A leucine at the tip of a helix, just before the chain turns into a loop, is the landmark of this site on an ArsR/SmtB family transcription factor from Paenibacillus. The binder is a nanobody, numbered sequentially along its chain. All structures and binding effects here are inferred by computation, not observed.

Target sequence: MRTLFHPKIEDIQLTMVFHALSDPTRLDMVRGMLLDPLFNCSARYPNIPKSTRSHHLRILRESGLVLVEPVGTSQSVSIRREELDSRFPGLLDTITNTINPI

Starting nanobody: QVQLVESGGRLVQTGGSLRLSCAASGDTSSIFATGWFRQAPGKEREFVAAISSSGGYSYYADSVAGRFTISRDNAKNTVALQMNSLKPEDTAIYYCAAPLRSSPGNEYDYWGQGTQVTVSS

This is the structural model for those sequences.
Amino acid sequence: MRTLFHPKIEDIQLTMVFHALSDPTRLDMVRGMLLDPLFNCSARYPNIPKSTRSHHLRILRESGLVLVEPVGTSQSVSIRREELDSRFPGLLDTITNTINPI
Amino acid sequence: QVQLVESGGRLVQTGGSLRLSCAASGDTSSIFATGWFRQAPGKEREFVAAISSSGGYSYYADSVAGRFTISRDNAKNTVALQMNSLKPEDTAIYYCAAPLRSSPGNEYDYWGQGTQVTVSS
Repeated sequence: MRTLFHPKIEDIQLTMVFHALSDPTRLDMVRGMLLDPLFNCSARYPNIPKSTRSHHLRILRESGLVLVEPVGTSQSVSIRREELDSRFPGLLDTITNTINPI
Repeated sequence: QVQLVESGGRLVQTGGSLRLSCAASGDTSSIFATGWFRQAPGKEREFVAAISSSGGYSYYADSVAGRFTISRDNAKNTVALQMNSLKPEDTAIYYCAAPLRSSPGNEYDYWGQGTQVTVSS
């Protein structure tokens, strides 16, 4: 059984985080995960192909922003909030409190 | 030690509008966001909308996007949900909730008592 790679908290680099957030879909995913406890990627983005959604989640996971865990035959997706707040104080607040221009 | 009190729920006609309010008191600097949830009889509770603590970002469930607007009045420490173009399926008890900054994950820790919204046809 393969385990998914998640960087250790001390190995998370701010440049990797910024790279992961440089895409509007990934930024929206992170915001949704932070604000909606019932967030479901396939339900939220039904018009995005499954392979593309998986690609986005992999980038978020490998940056250290997102934890992906197996739960039975499914996956649980959540923000590594406590670790990220410890390592990068104010980062998640900025992500959720910055107004997106139209 | 945060208390949330909803107000404004009532009976309205289909197509009508209604504004709910959530007043927060206590250690409000400890909350990360304020959200609205709803639960219709016989259904699971569902997320409606949330706004960040500064009011900079709002997030909506697909079922209400374009019809509902969440806003924050930082001077009064209140969060409002403006509900337009109401439909019978919007009938539910609406709960205000808030997650703590210190809590792990994305759990909402504090909940109000709820306010009933009924949309008649």

That leucine is the target's L35. Each variant carries mutations in the nanobody and is compared with the template, the best design so far.

## Positions 52, 101 and 108

Binder S52 hydrogen-bonds to target T96 and N97, binder R101 pairs with target D93, and binder Y108 meets target L35 and P37. What's the verdict on S to D at position 52, R to D at 101 and Y to M at 108?

Unfavorable: weaker predicted binding, with no reliable placement. An aspartate facing target D93 probably turns attraction into repulsion, though any of the three could contribute.

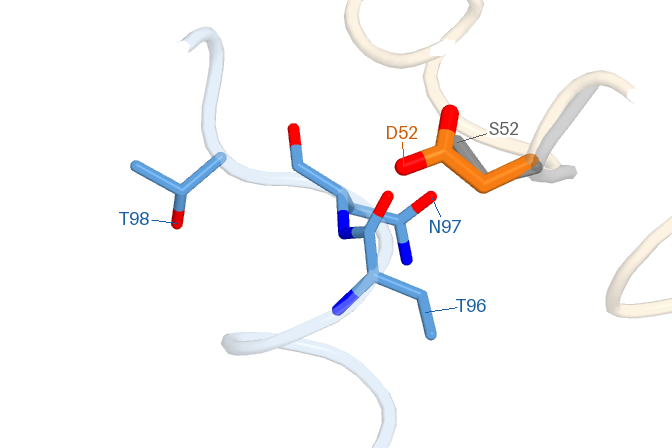
S to D at position 52, overlaid on the template's pose near target T96, N97 and T98, with the old side chain gray, the new orange and the target blue. These views use one predicted model apiece and draw its polar contacts as dashes; some don't hold up in repeat predictions, and the text doesn't count them.

## Positions 54, 59 and 106

Binder S54 bonds to target N97, Y59 lies across the target's G32, L35, D36 and R44, and N106 bonds to its M33 backbone. Would S to K at position 54, Y to D at 59 and N to W at 106 be preferred?

No, the template is predicted to bind better, and the variant's position is uncertain. Trading a broad ring for a charge beside target D36 is one plausible cause.

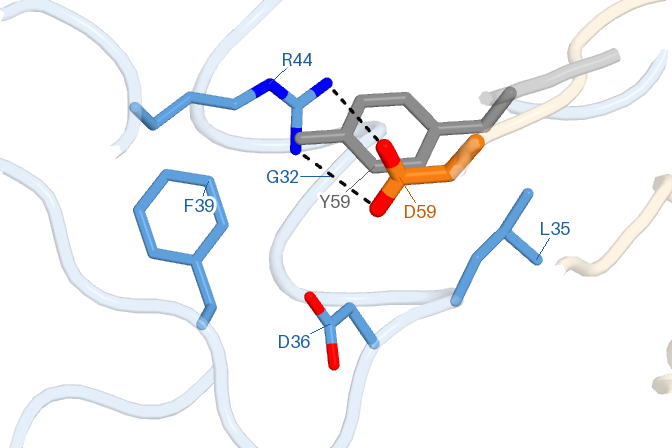
Y to D at position 59, with target L35, D36 and R44.

## Position 100

In CDR3, L100 bonds to target R81 through its backbone. Does L to G at position 100 weaken binding?

Yes, the model says it does, and finds no dependable pose. Glycine could make the same bond, so added loop flexibility may be the cost.

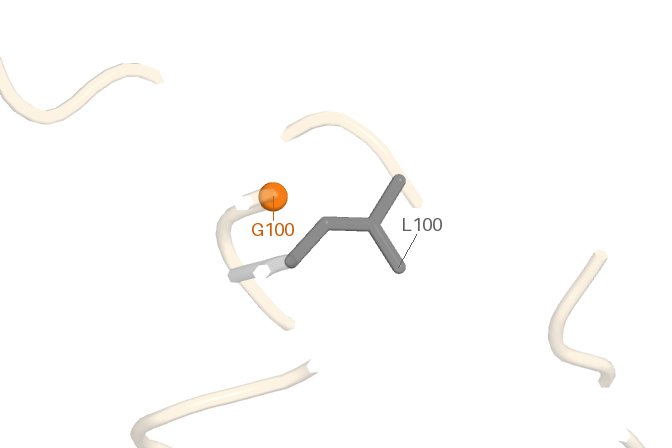
L to G at position 100, with no target residue close enough to draw.

## Position 105

Binder G105 also offers its backbone to target R81. What's the verdict on G to E at position 105?

Unfavorable: computed binding weakens, and the docking is unclear. Glutamate might seem to suit an arginine, but the loop may need a backbone shape that glycine adopts more easily.

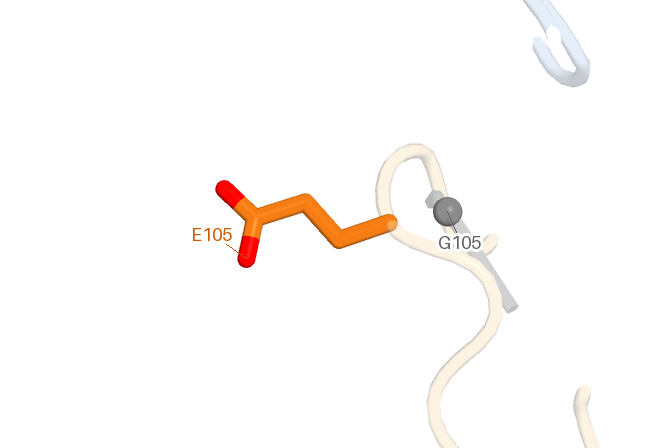
G to E at position 105, with no target residue near enough to show.

## Position 108

Binder Y108 bonds to the target's L35 backbone and rests against its P37. Would Y to M at position 108 be preferred on its own?

No, predictions favor the template, and the variant has no trustworthy pose. Methionine lacks both the hydroxyl and the flat ring that probably suit this spot.

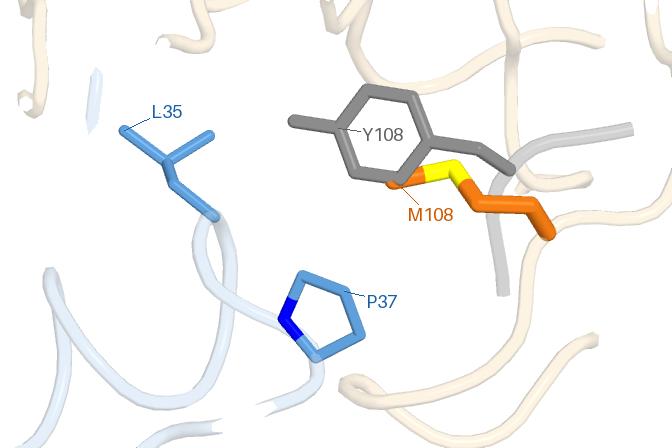
Y to M at position 108, with target L35 and P37.

## Position 57

In CDR2, Y57 bonds to target D28 and leans on target R31, L35 and T96. Does Y to V at position 57 weaken binding?

No, predicted binding looks about the same. Valine keeps the packing, while the D28 bond goes and binder S52 and S54 lose some hold on target N97. The tyrosine apparently adds little overall.

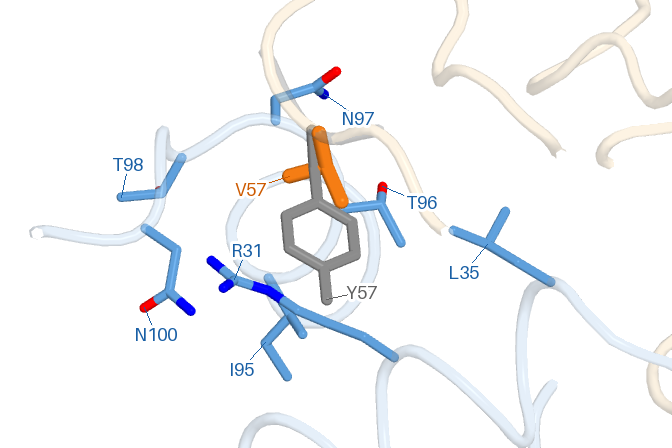
Y to V at position 57, with target R31, L35 and T96.

## Positions 52, 105 and 106

Binder S52 bonds to target T96 and N97, G105 to target R81, and N106 to target M33. What's the verdict on S to L at position 52, G to D at 105 and N to V at 106?

Unfavorable: weaker expected binding, without a convincing pose. Two polar side chains disappear and the glycine again becomes an acid, but their effects cannot be separated.

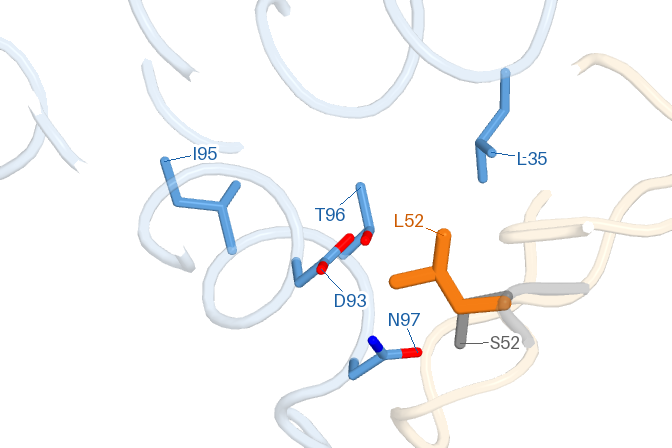
S to L at position 52, overlaid on the template's pose near target T96 and N97.

## Positions 57, 59 and 108

Binder Y57, Y59 and Y108 all touch target L35. Would Y to N at position 57, Y to T at 59 and Y to G at 108 be preferred?

No, the template binds better in the model, which cannot place this variant with confidence. Removing all three rings probably strips too much cover from the leucine and its neighbors.

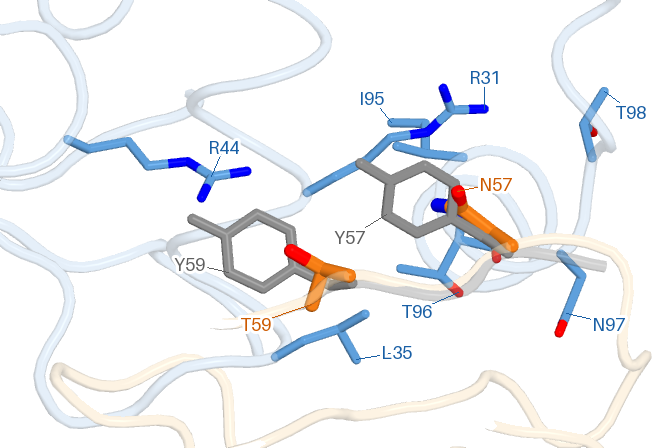
Y to N at position 57 and Y to T at 59, overlaid on the template's pose near target R31, L35 and R44.

## Position 57 again

Binder Y57 still sits against target D28, R31, L35 and T96. Does Y to G at position 57 weaken binding?

No, it greatly strengthens predicted binding, and this variant becomes the template. G57 bonds backbone to backbone with target N97, the binder's S58 backbone reaches target R31, and Y59 takes over target D28. Although binder S52 and S54 give up some bonds, having no side chain seems to let the main chain settle closer, which valine does not achieve.

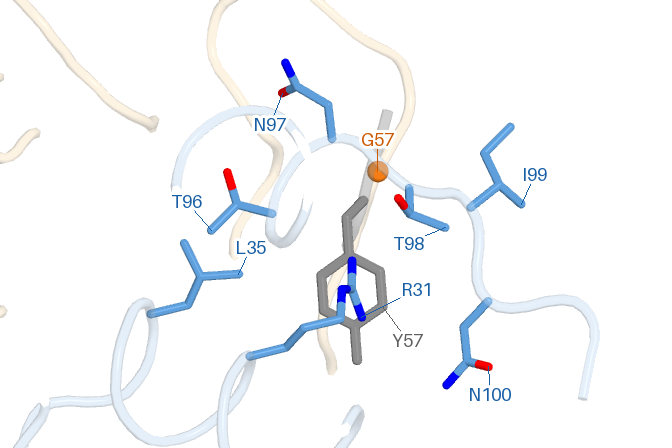
Y to G at position 57, with target R31, L35 and N97.

## Positions 50, 59 and 106

Binder A50 touches target L35, Y59 spans the target from D28 to R44, and N106 bonds to its M33 and D36 backbone. What's the verdict on A to V at position 50, Y to R at 59 and N to L at 106?

Strongly unfavorable: much weaker predicted binding, with no clear pose. Valine may crowd target L35, and the new arginine may repel target R31 and R44.

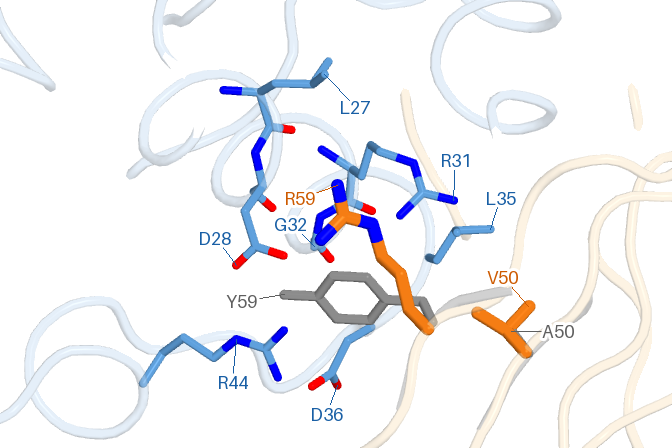
Y to R at position 59 and A to V at 50, overlaid on the template's pose near target R31, L35 and R44.

## Positions 54, 99 and 106

Binder S54 bonds to target N97, P99 makes no lasting contact, and N106 holds the target's M33 and D36 backbone. Would S to G at position 54, P to Q at 99 and N to V at 106 be preferred?

Yes, the variant is predicted to bind better, and all three mutations are carried forward. Q99 bonds to target R81 and the L34 backbone, G54 reaches target N97 by its backbone, and V106 only packs, against target L34 and P37. Binder Y59 leaves target D28. The glutamine's bonds may outweigh the losses, but it is never tested alone.

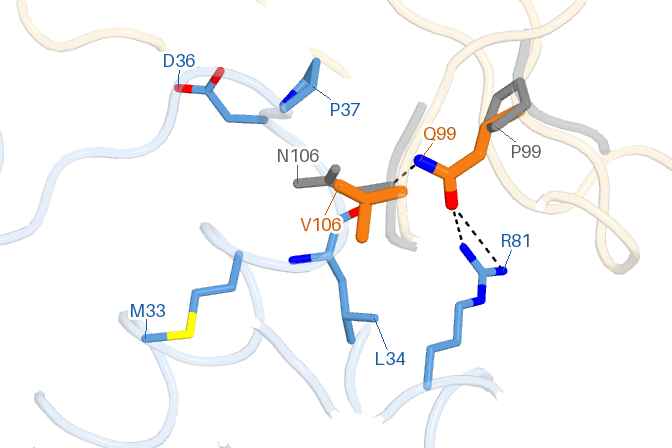
N to V at position 106 and P to Q at 99, with target L34, P37 and R81.

## Position 56

Binder G56 only grazes target N97, T98 and I99. Does G to A at position 56 weaken binding?

No, computed binding strengthens, and the alanine joins the template. The contacts stay just as faint and do not explain the gain. Alanine may steady CDR2.

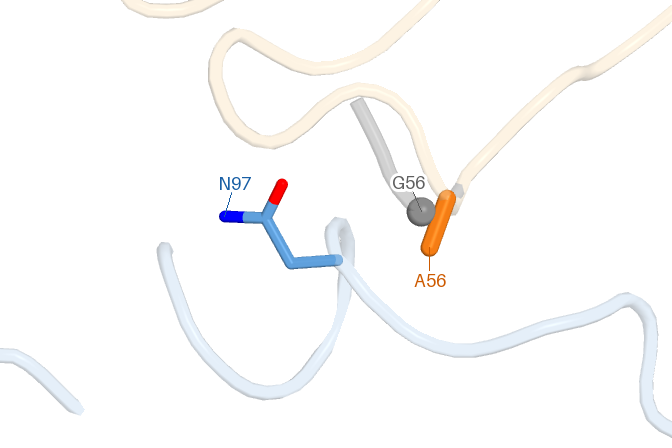
G to A at position 56, with target N97.

## Position 57 in the current template

Binder G57 now sits in light contact with target R31, T96, N97 and T98. What's the verdict on G to A at position 57?

Strongly unfavorable: far weaker predicted binding. A57 packs against target T96 and bonds to its backbone, but binder S58 loses target R31 and binder A50 loses target L35. Even a methyl group appears to prevent the close approach that glycine allows.

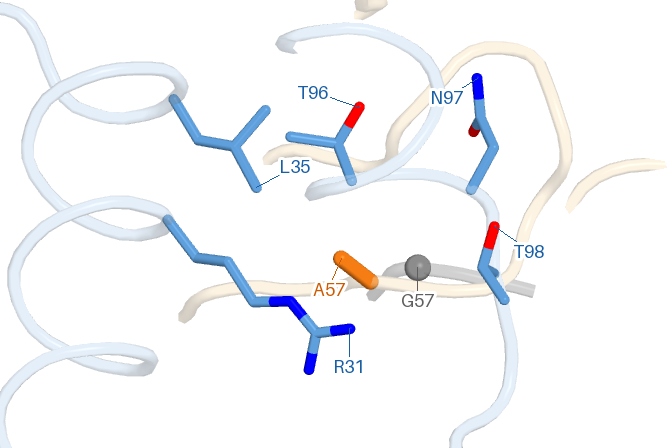
G to A at position 57, with target R31, L35 and T96.

## Positions 54, 56, 57 and 100

Binder G54 bonds to target N97, A56 and G57 skim the same loop, and L100 brushes target R81. Would G to S at position 54, A to R at 56, G to Y at 57 and L to S at 100 be preferred?

No, the template is expected to bind far better. S54 and R56 both touch target N97 and Y57 regains target D28, yet binder S58 again loses target R31. Filling position 57 is the likeliest cause, though it is not isolated here.

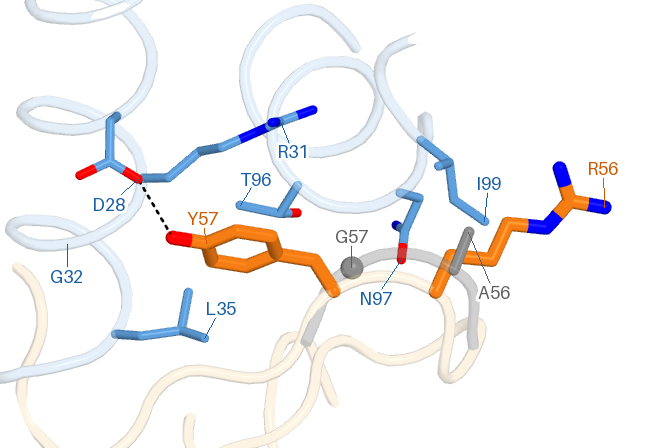
G to Y at position 57 and A to R at 56, with target D28, R31 and N97.

## Positions 54, 59, 100 and 106

Binder G54 bonds to target N97, and Y59 covers target L35 while bonding to R44. Binder L100 hardly reaches target R81, and V106 rests on target L34 and P37. Do G to P at position 54, Y to F at 59, L to Y at 100 and V to N at 106 weaken binding?

No, together they strengthen predicted binding and make the new template. P54 packs against target N97, which binder A56 now bonds to as well. F59 extends to target R31 and F39, Y100 stays peripheral, and N106 recovers its bonds to the target's M33 and D36 backbone. Those bonds and a stiffer CDR2 may both help.

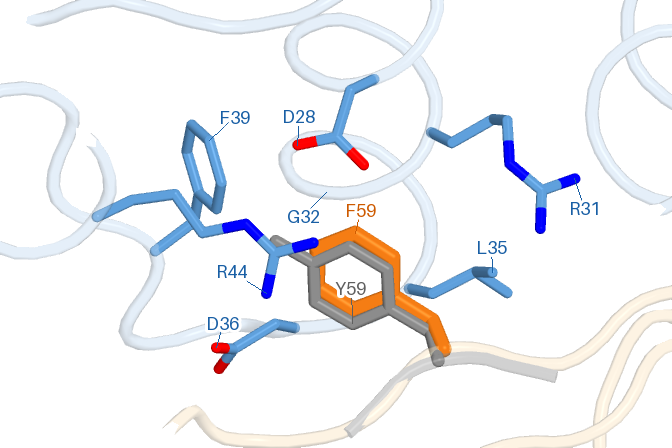
Y to F at position 59, with target R31, L35, F39 and R44.

## Position 101

Binder R101 forms a salt bridge with target D93. What's the verdict on R to K at position 101?

Indifferent: no real change in predicted binding, so arginine stays. Lysine only hovers near target R81, D85 and D93, suggesting that this salt bridge is dispensable, at least while the positive charge remains.

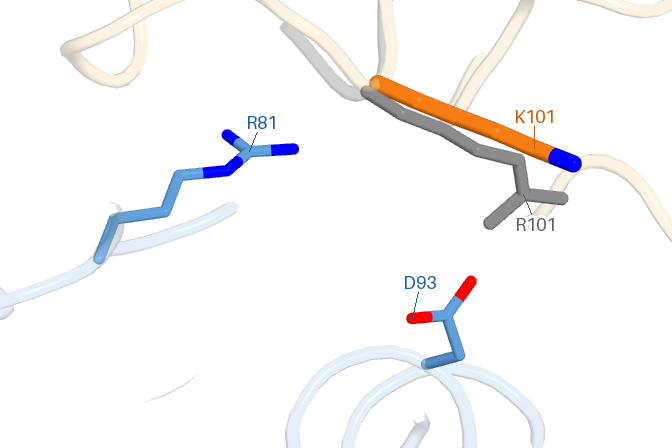
R to K at position 101, with target R81 and D93.

## Position 59

Binder F59 lies across target R31, G32, L35, D36, F39 and R44. Would F to Y at position 59 be preferred?

No, neither is predicted to bind better, and phenylalanine stays. Tyrosine bonds to target R44 but loses D36 and F39. The ring seems to be what matters, so the earlier gain probably comes from the accompanying mutations.

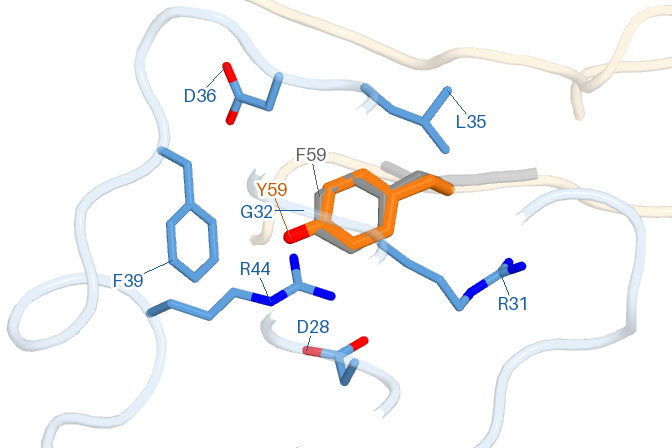
F to Y at position 59, with target D36, F39 and R44.

## What the target asks of a binder

The best design differs from the start at P54, A56, G57, F59, Q99 and Y100. It has a confidently modelled interface and is predicted to bind far better.

Final nanobody: QVQLVESGGRLVQTGGSLRLSCAASGDTSSIFATGWFRQAPGKEREFVAAISSPGAGSFYADSVAGRFTISRDNAKNTVALQMNSLKPEDTAIYYCAAQYRSSPGNEYDYWGQGTQVTVSS

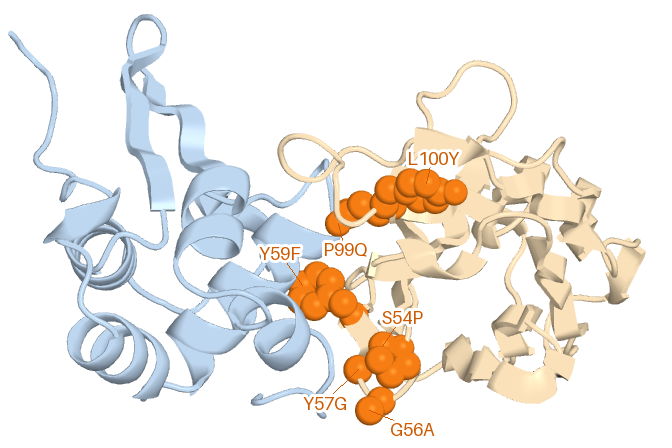
The final complex, with the target pale blue, the binder pale orange and the side chains that differ from the start as orange spheres.

The predictions favor aromatic and small nonpolar cover around target L35 and P37: phenylalanine or tyrosine at binder position 59, tyrosine at 108, and the unchanged F37, F47 and A50. In CDR2 they favor glycine at 57, apparently so that the S58 backbone can reach target R31, and alanine at 56, with S52 and P54 beside target N97.

In CDR3, the favored design uses the amides of Q99 and N106 to bond to the target's backbone around L34, although their separate contributions are uncertain. Glycine suits position 105 near target R81, and arginine or lysine suits 101 near target D93. Binder F32 against target L92 and T96, and binder D62 paired with target R44, complete the interface but are untested.

The predictions argue against any side chain at 57, an acid at 105, glycine at 100 and losing the ring at 108. Charged residues at 59 and an acid at 101 also look risky, though they appear only alongside other mutations.